# Designing an antibody Fv against a THD domain-containing protein

The target is a THD domain-containing protein from Neobatrachia.

Target sequence, possibly one domain of the protein: MDYLSGNRSLLHLVPKLIYSNASQDRTEISWKVFLKEGKSLEVEGKSVQVKHSGIYLIYSQVFYKDNTYTMGHIILRKKDGDSEDSDKLLSCIQSMPGDRALAYNTCYTSGVFRLCKGQTISLVIPRINATLDISSQATFLGIVRL

Starting Fv, with VH and VL each numbered sequentially: VH: EVQLVESGGGLIQPGGSLRLSCAASGLTFRYAFMSWVRQAPGKGLEWVSVIYSDGDTYYADSVKGRFTISRDNSKNTLYLQMNSLRAEDTAVYYCARFQHPSASWGQGTLVTVSS VL: DIQMTQSPSSLSASVGDRVTITCQASQDIYFFLNWYQQKPGKAPKLLIYDEDKLQTGVPSRFSGSGSGTDFTFTISSLQPEDIATYYCQQVKKPPFTFGQGTRLEIK

Predicted structure:
Amino acid sequence: MDYLSGNRSLLHLVPKLIYSNASQDRTEISWKVFLKEGKSLEVEGKSVQVKHSGIYLIYSQVFYKDNTYTMGHIILRKKDGDSEDSDKLLSCIQSMPGDRALAYNTCYTSGVFRLCKGQTISLVIPRINATLDISSQATFLGIVRL
Amino acid sequence: EVQLVESGGGLIQPGGSLRLSCAASGLTFRYAFMSWVRQAPGKGLEWVSVIYSDGDTYYADSVKGRFTISRDNSKNTLYLQMNSLRAEDTAVYYCARFQHPSASWGQGTLVTVSS
Amino acid sequence: DIQMTQSPSSLSASVGDRVTITCQASQDIYFFLNWYQQKPGKAPKLLIYDEDKLQTGVPSRFSGSGSGTDFTFTISSLQPEDIATYYCQQVKKPPFTFGQGTRLEIK
């Protein structure tokens, strides 16, 4: 498969559980592995730890079943495991219909980033108690070392 | 084009009551989150109240218990019932929608509360 | 409640200057921030929504940046018609509070 690259590493994650974080007023997802190759990425609950520095493709989709007017998600990088310092790598914003029977929409985003060993990647929905479709075809997070 | 037109402002004595209306057009009103915002003469903007498309309501502490926001989706009209009015309620009252893509404001209606 | 602290309260600048106004939220509001321009006797006009998105029809000299709790509004090259008061507003959750406003004048 990746015999020519030799250093291929990837992680495709699908939702395990959804959590509300009242102190940060957001929804968080814990992940389970759908596909994993190589050793450069490790999932730990809600986060992915980068084990080797390099250039990575990050992609994500969240399927919202929520009539709150604006939904979205953010891909966060925490640069140091002991630091509260984090930055936003990607933002995905989607308008939602107000009629609950029609309140379905998806938001997909992707980008390429230099990541360093010890950094972590997570996905947050910046509204508490967000209603999502957590099926593996609807909501996912992936990281591929290029 | 979204249009919001306020009416019902005027001069009222302290302790009095007044009802403001906001006629909306150019949007699917029943799905909109609608707000009232006020601005006292020479002062900044103060958010007053919102009504969500599902009927949930929220109020600024300064008006809670005295003001009631409501909507009539069949008439595309937003209301603000103001009771127990005080001098500090004197302001231009705007009907507003903050949500993109059709964020919009009315022209305002003046409410003056004085003896 | 989320408080919005806007600074400066007033400023004067020359035509062509870069103008910067800041807004700080008392808690994380992610990208839920709008910027408005208000001219005397008029209703506020939306310029920037969702932190950094330019409203249709607004000149490109206006921009927004920041995230979380610290936000910046910029006019890259001030024009005479930009005399107004500018407000930030958080739209994360009610009460949808405004900053105190920044009165901008031309020298």

All structures and mutational effects here are computed, and none has been measured by experiment.

## 1. VL K92Y

VL K92Y ranks lower than the starting design, which remains the incumbent, or best design so far. The CDR-L3 lysine forms a salt bridge with target D25 and hydrogen-bonds to the backbone of target D25 and P126, while its own backbone bonds to target R127. Tyrosine lacks the positive charge, a likely reason that the variant cannot be placed reliably on the target.

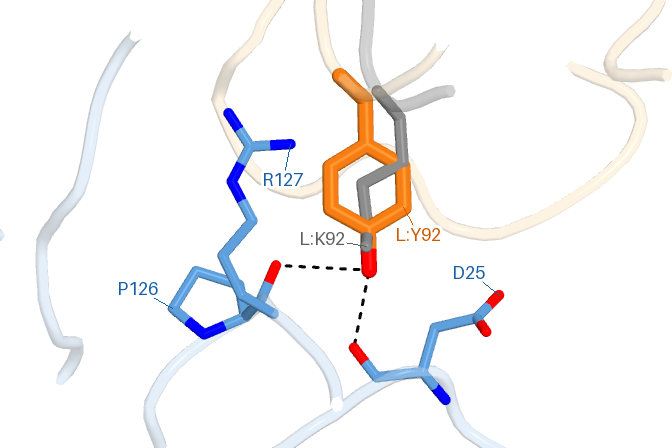
VL K92Y beside target D25, P126 and R127, with the old side chain gray, the new one orange and the target's residues blue. Throughout, dashed lines are the polar contacts of just the one model drawn; the discussion ignores those that don't recur across predictions.

## 2. VL F31V

Valine at VL 31 is predicted to weaken binding. In CDR-L1, the phenylalanine rests against a hydrophobic patch of target I74, I93 and P126. The variant's pose is uncertain, but valine is probably too short to cover that patch.

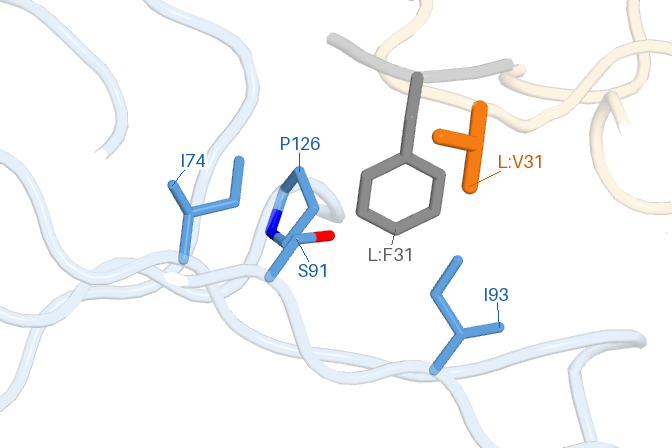
VL F31V with target I74, S91, I93 and P126.

## 3. VH F33V

VH F33V ranks lower. The CDR-H1 phenylalanine lies against target Y69, and a small branched side chain presumably offers that ring less surface. No dependable pose emerges to confirm this.

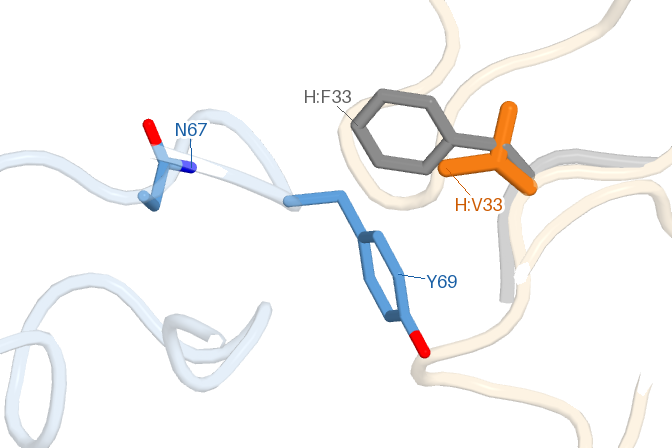
VH F33V, laid onto the incumbent's pose, near target N67 and Y69.

## 4. VL F32T

The prediction for VL F32T is weaker binding. This CDR-L1 ring touches target T70, P126 and R127. Threonine is smaller and more polar, so it plausibly leaves a gap, though the variant's placement is unresolved.

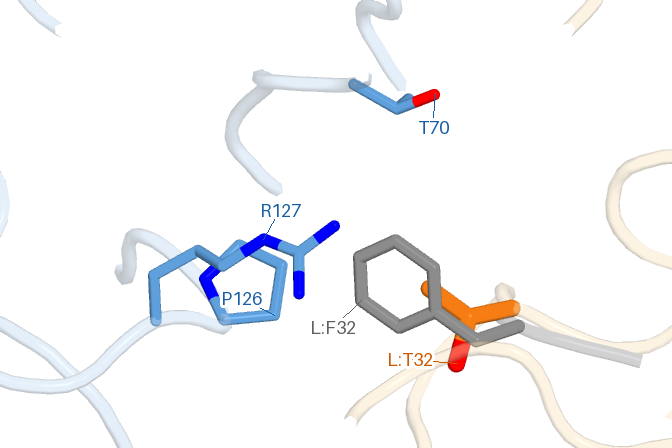
VL F32T with target T70, P126 and R127.

## 5. VL K92I

With VL K92I, the design ranks lower, so the starting sequence stays the incumbent. Isoleucine can supply neither the salt bridge to target D25 nor the lysine's side-chain hydrogen bonds, and the pose becomes uncertain. Together with the tyrosine result, this suggests that bulk cannot replace the charged amino group.

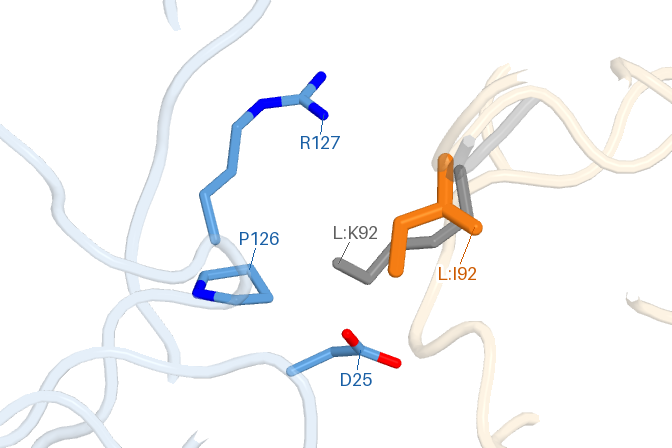
VL K92I with target D25, P126 and R127.

## 6. VH R97F

VH R97F is predicted to strengthen binding and becomes the incumbent. Neither residue at this CDR-H3 position makes persistent contact with the target. Elsewhere, the backbone of VH H100 gains a hydrogen bond to target S95, and VL F96 comes against target Y69 as VH Q99 leaves it. The benefit therefore seems indirect, perhaps through a change in how the loop sits.

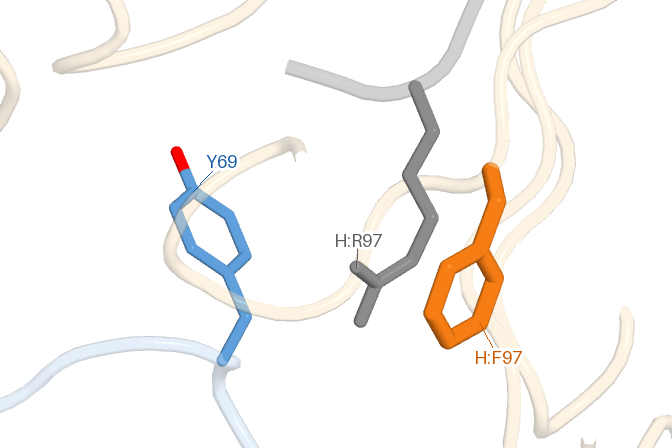
VH R97F with target Y69.

## 7. VH D54T, VL Y30R and VL F31Y

The combination of VH D54T, VL Y30R and VL F31Y ranks far lower, and its pose is unreliable. In the incumbent, VH D54 of CDR-H2 pairs with target R100. VL Y30 of CDR-L1 hydrogen-bonds to the backbone of target Q24 and lies against target R26, I74 and P126.

The mutations remove an acid, put a positive charge near target R26 and bring a hydroxyl to the hydrophobic patch under VL F31. Any of these could contribute.

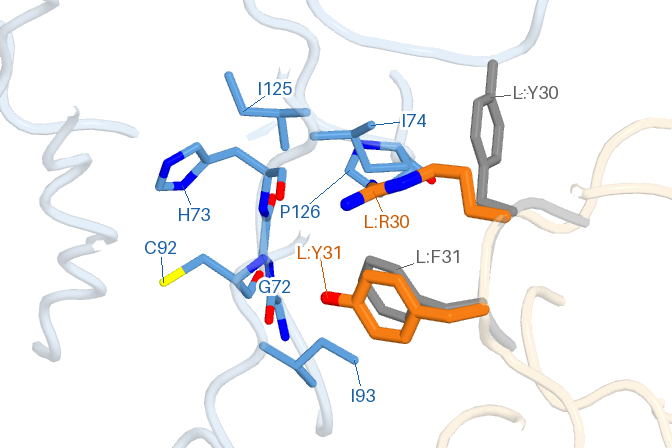
VL Y30R and F31Y, laid onto the incumbent's pose, with target residues including I74, I93 and P126.

## 8. VL Y30S, F32I and F96Y

VL Y30S, F32I and F96Y together are predicted to weaken binding greatly. The first two remove the rings that flank target P126, and the third adds a hydroxyl to the CDR-L3 ring beside target Y69. Lost aromatic surface is a reasonable explanation, but the mutations are not separated and no credible pose is available.

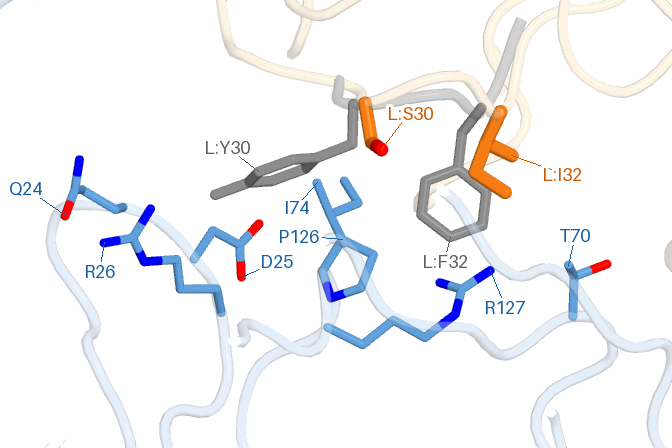
VL Y30S and F32I, laid onto the incumbent's pose, with target residues including R26, T70, I74 and P126.

## 9. VH F33H

On its own, VH F33H ranks far lower. The incumbent's phenylalanine contacts target T68 and Y69. Histidine keeps a flat ring but is smaller and polar, and in this background it may not find a partner to compensate for the lost hydrophobic contact. The model gives no firm placement.

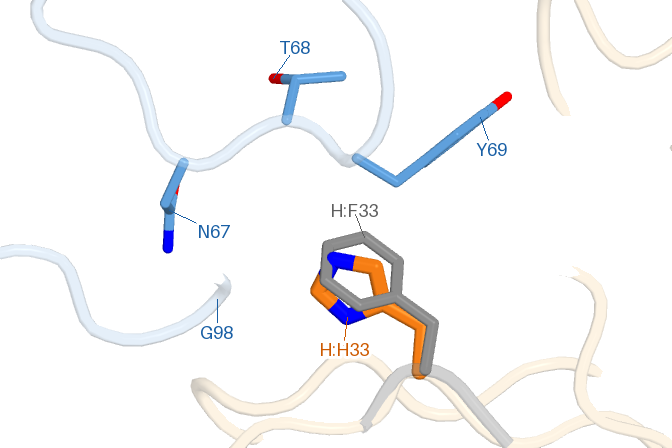
VH F33H, laid onto the incumbent's pose, near target N67, T68, Y69 and G98.

## 10. VH S53Y, VH F98Y and VL Y30Q

Much weaker binding is predicted for VH S53Y, VH F98Y and VL Y30Q. VH S53 in CDR-H2 hydrogen-bonds to the backbone of target G98, where tyrosine may be too large. VH F98 in CDR-H3 touches target Y69 and gains a hydroxyl, while VL 30 loses its ring. The pose is uncertain, and the individual effects are unknown.

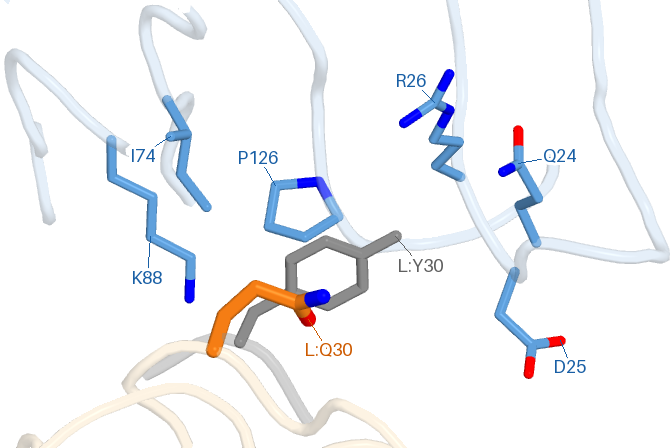
VL Y30Q with target Q24, D25, R26, I74, K88 and P126.

## 11. VH F33L, VH Y52F and VL Y30M

The variant carrying VH F33L, VH Y52F and VL Y30M ranks far lower and has no trustworthy pose. VH F33 and Y52, the latter in CDR-H2, both meet target Y69 in the incumbent. All three replacements are hydrophobic, but two rings and two hydroxyls disappear. Hydrophobicity alone appears insufficient for at least one of these sites.

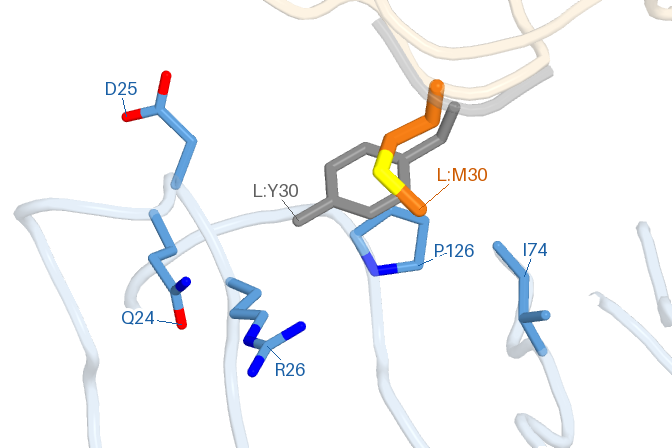
VL Y30M with target Q24, D25, R26, I74 and P126.

## 12. VH S53T

VH S53T ranks higher and joins VH R97F in the incumbent. Serine hydrogen-bonds to the backbone of target G98, whereas threonine bonds to target N67. Threonine keeps a small side chain with a hydroxyl, and its extra methyl group may help orient it between these target loops.

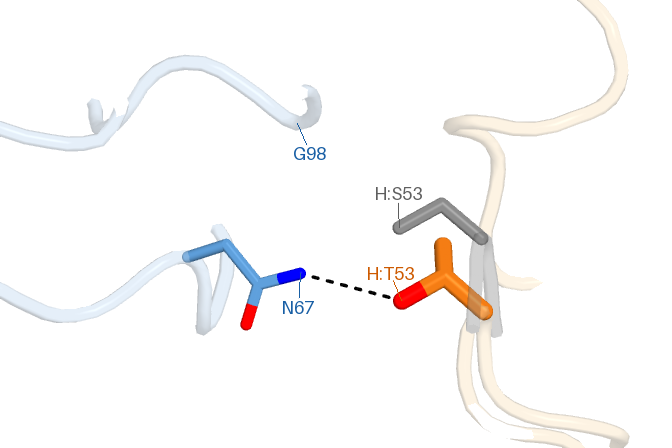
VH S53T with target N67 and G98.

## 13. VH Y31N, F33H and H100G

Combining VH Y31N, F33H and H100G is predicted to weaken binding sharply. VH Y31 in CDR-H1 covers target G98 and D99 and hydrogen-bonds to the latter. VH F33 meets target Y69, and VH H100 bonds to target S95. Shrinking all three side chains probably sacrifices contact, and glycine may loosen CDR-H3, but the resulting pose is unresolved.

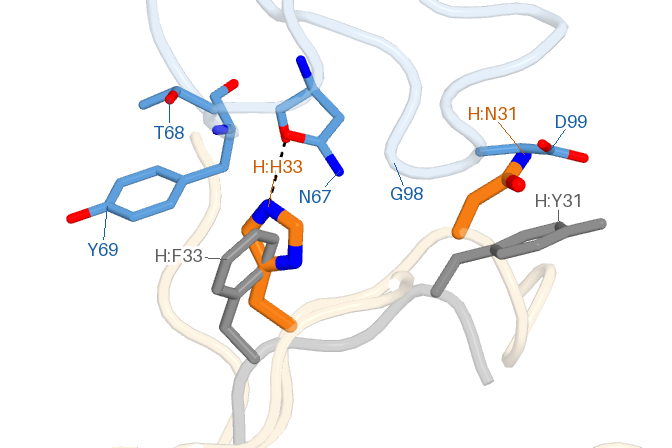
VH Y31N and F33H with target N67, T68, Y69, G98 and D99.

## 14. VH T53S, D54N and H100G

VH T53S, D54N and H100G give a variant that ranks far lower, with no reliable placement. The first reverses a favorable mutation, the second neutralizes the partner of target R100, and the third removes the histidine near target S95. Both variants lacking VH D54 fare badly, which fits a useful salt bridge, although neither isolates it.

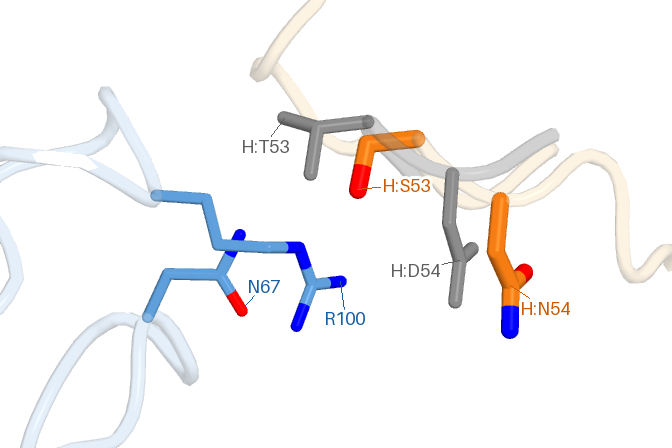
VH T53S and D54N with target N67 and R100.

## 15. VH F33Y, VL F32Y and VL V91T

A large loss of binding is predicted with VH F33Y, VL F32Y and VL V91T. In the incumbent, VH F33 meets target Y69, VL F32 meets target T70, P126 and R127, and the CDR-L3 backbone at VL V91 hydrogen-bonds to target Y69. Each mutation adds a hydroxyl, which can be costly if buried without a partner. The uncertain pose leaves open which is responsible.

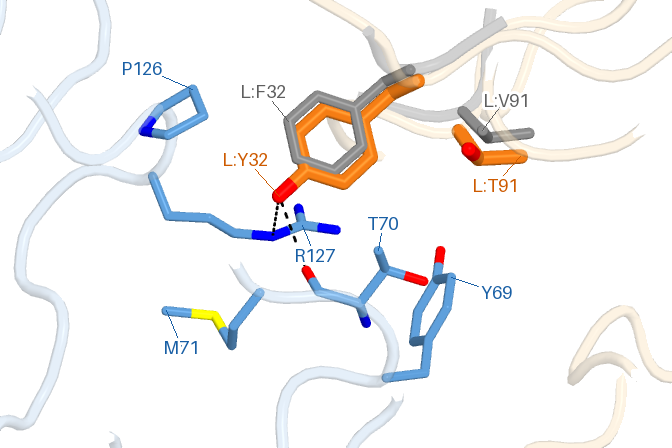
VL F32Y and V91T with target Y69, T70, M71, P126 and R127.

## 16. VH R30S, VH F33H and VL P94F

Together, VH R30S, VH F33H and VL P94F rank higher, and all three enter the incumbent. VH 30 in CDR-H1 and VL 94 in CDR-L3 make no lasting target contact before or after. VH H33 keeps the contact with target Y69, adds one with target G98 and hydrogen-bonds to the backbone of target N67.

Elsewhere, VH Y52 meets target Y69, VL D28 forms a salt bridge with target K88, and VL Y30 leans on that lysine. Three interactions disappear: VH Y31 with target G98, VH T53 with target N67, and VL Y30 with the backbone of target Q24.

Since VH F33H ranks far lower in variants 9 and 13, its value apparently depends on the surrounding sequence. No single mutation can take the credit here.

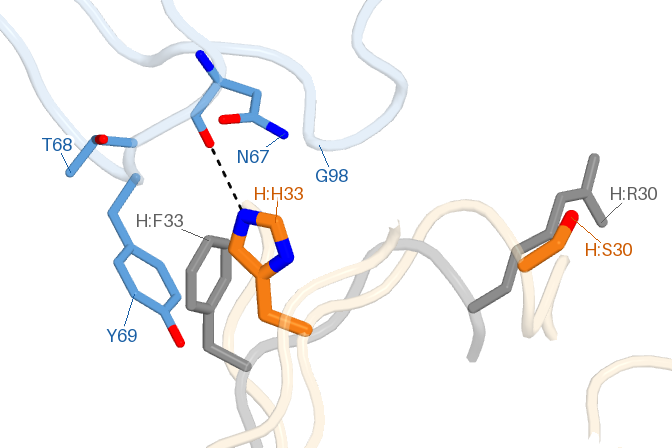
VH F33H and R30S with target N67, T68, Y69 and G98.

## 17. VH A32N, VH F98E and VL V91T

Stronger binding is predicted for VH A32N, VH F98E and VL V91T, and all three are kept. Their own contacts do not explain the gain. VH 32 in CDR-H1 has no stable target contact, VH 98 only grazes target Y69, and the backbone of VL 91 bonds to target R127, both before and after mutation.

Nearby, VH Y52 gains contact with target N67, while VH Q99 settles against target P97 and hydrogen-bonds to the backbone of target G98. VH H100 loses contact with target S95, as does VL K53 with target I93. The loops may be adjusting collectively.

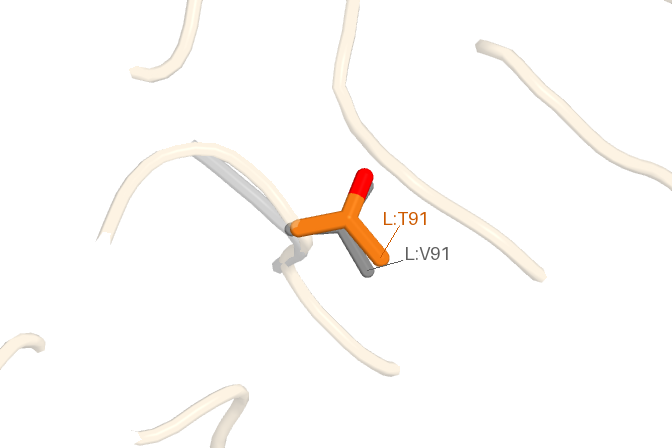
VL V91T, with no target residue close enough to be drawn.

## What the predictions favor

Variant 17 is the best design, ranking far higher than the start with a confidently predicted interface. It carries VH R30S, A32N, F33H, S53T, R97F and F98E, plus VL V91T and P94F.

Final sequence: VH: EVQLVESGGGLIQPGGSLRLSCAASGLTFSYNHMSWVRQAPGKGLEWVSVIYTDGDTYYADSVKGRFTISRDNSKNTLYLQMNSLRAEDTAVYYCAFEQHPSASWGQGTLVTVSS VL: DIQMTQSPSSLSASVGDRVTITCQASQDIYFFLNWYQQKPGKAPKLLIYDEDKLQTGVPSRFSGSGSGTDFTFTISSLQPEDIATYYCQQTKKFPFTFGQGTRLEIK

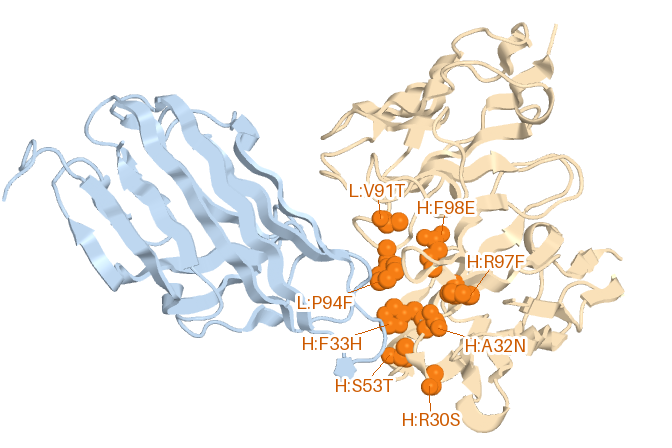
The final complex, with the target pale blue, the binder pale orange and side chains that differ from the start as orange spheres.

On VL, the predictions favor aromatic rings at 30, 31 and 32 over the target surface formed by T70, I74, I93 and P126. The evidence is clearest for VL F31 and F32, each mutated alone. Lysine is preferred at VL 92, where it bonds to the backbone of target D25 and P126. In the final model, VL K93 supplies the salt bridge to target D25, and VL D28 pairs with target K88.

On VH, the predictions favor rings at 33 and 52, which join VL F96 around target Y69. Histidine suits VH 33 only in the later backgrounds, where it bonds to the backbone of target N67. The target loop from M96 to L102 is met by VH Y31, the small hydroxyl-bearing VH T53, the polar VH Q99 and an acid at VH 54 facing target R100. Away from direct contact, phenylalanine is preferred to arginine at VH 97.

The predictions argue against replacing the CDR-L1 rings or VH 33 with non-aromatic side chains, and against removing the charge at VL 92 or, less certainly, VH 54. Even conservative mutations should be judged together with the sequence around them.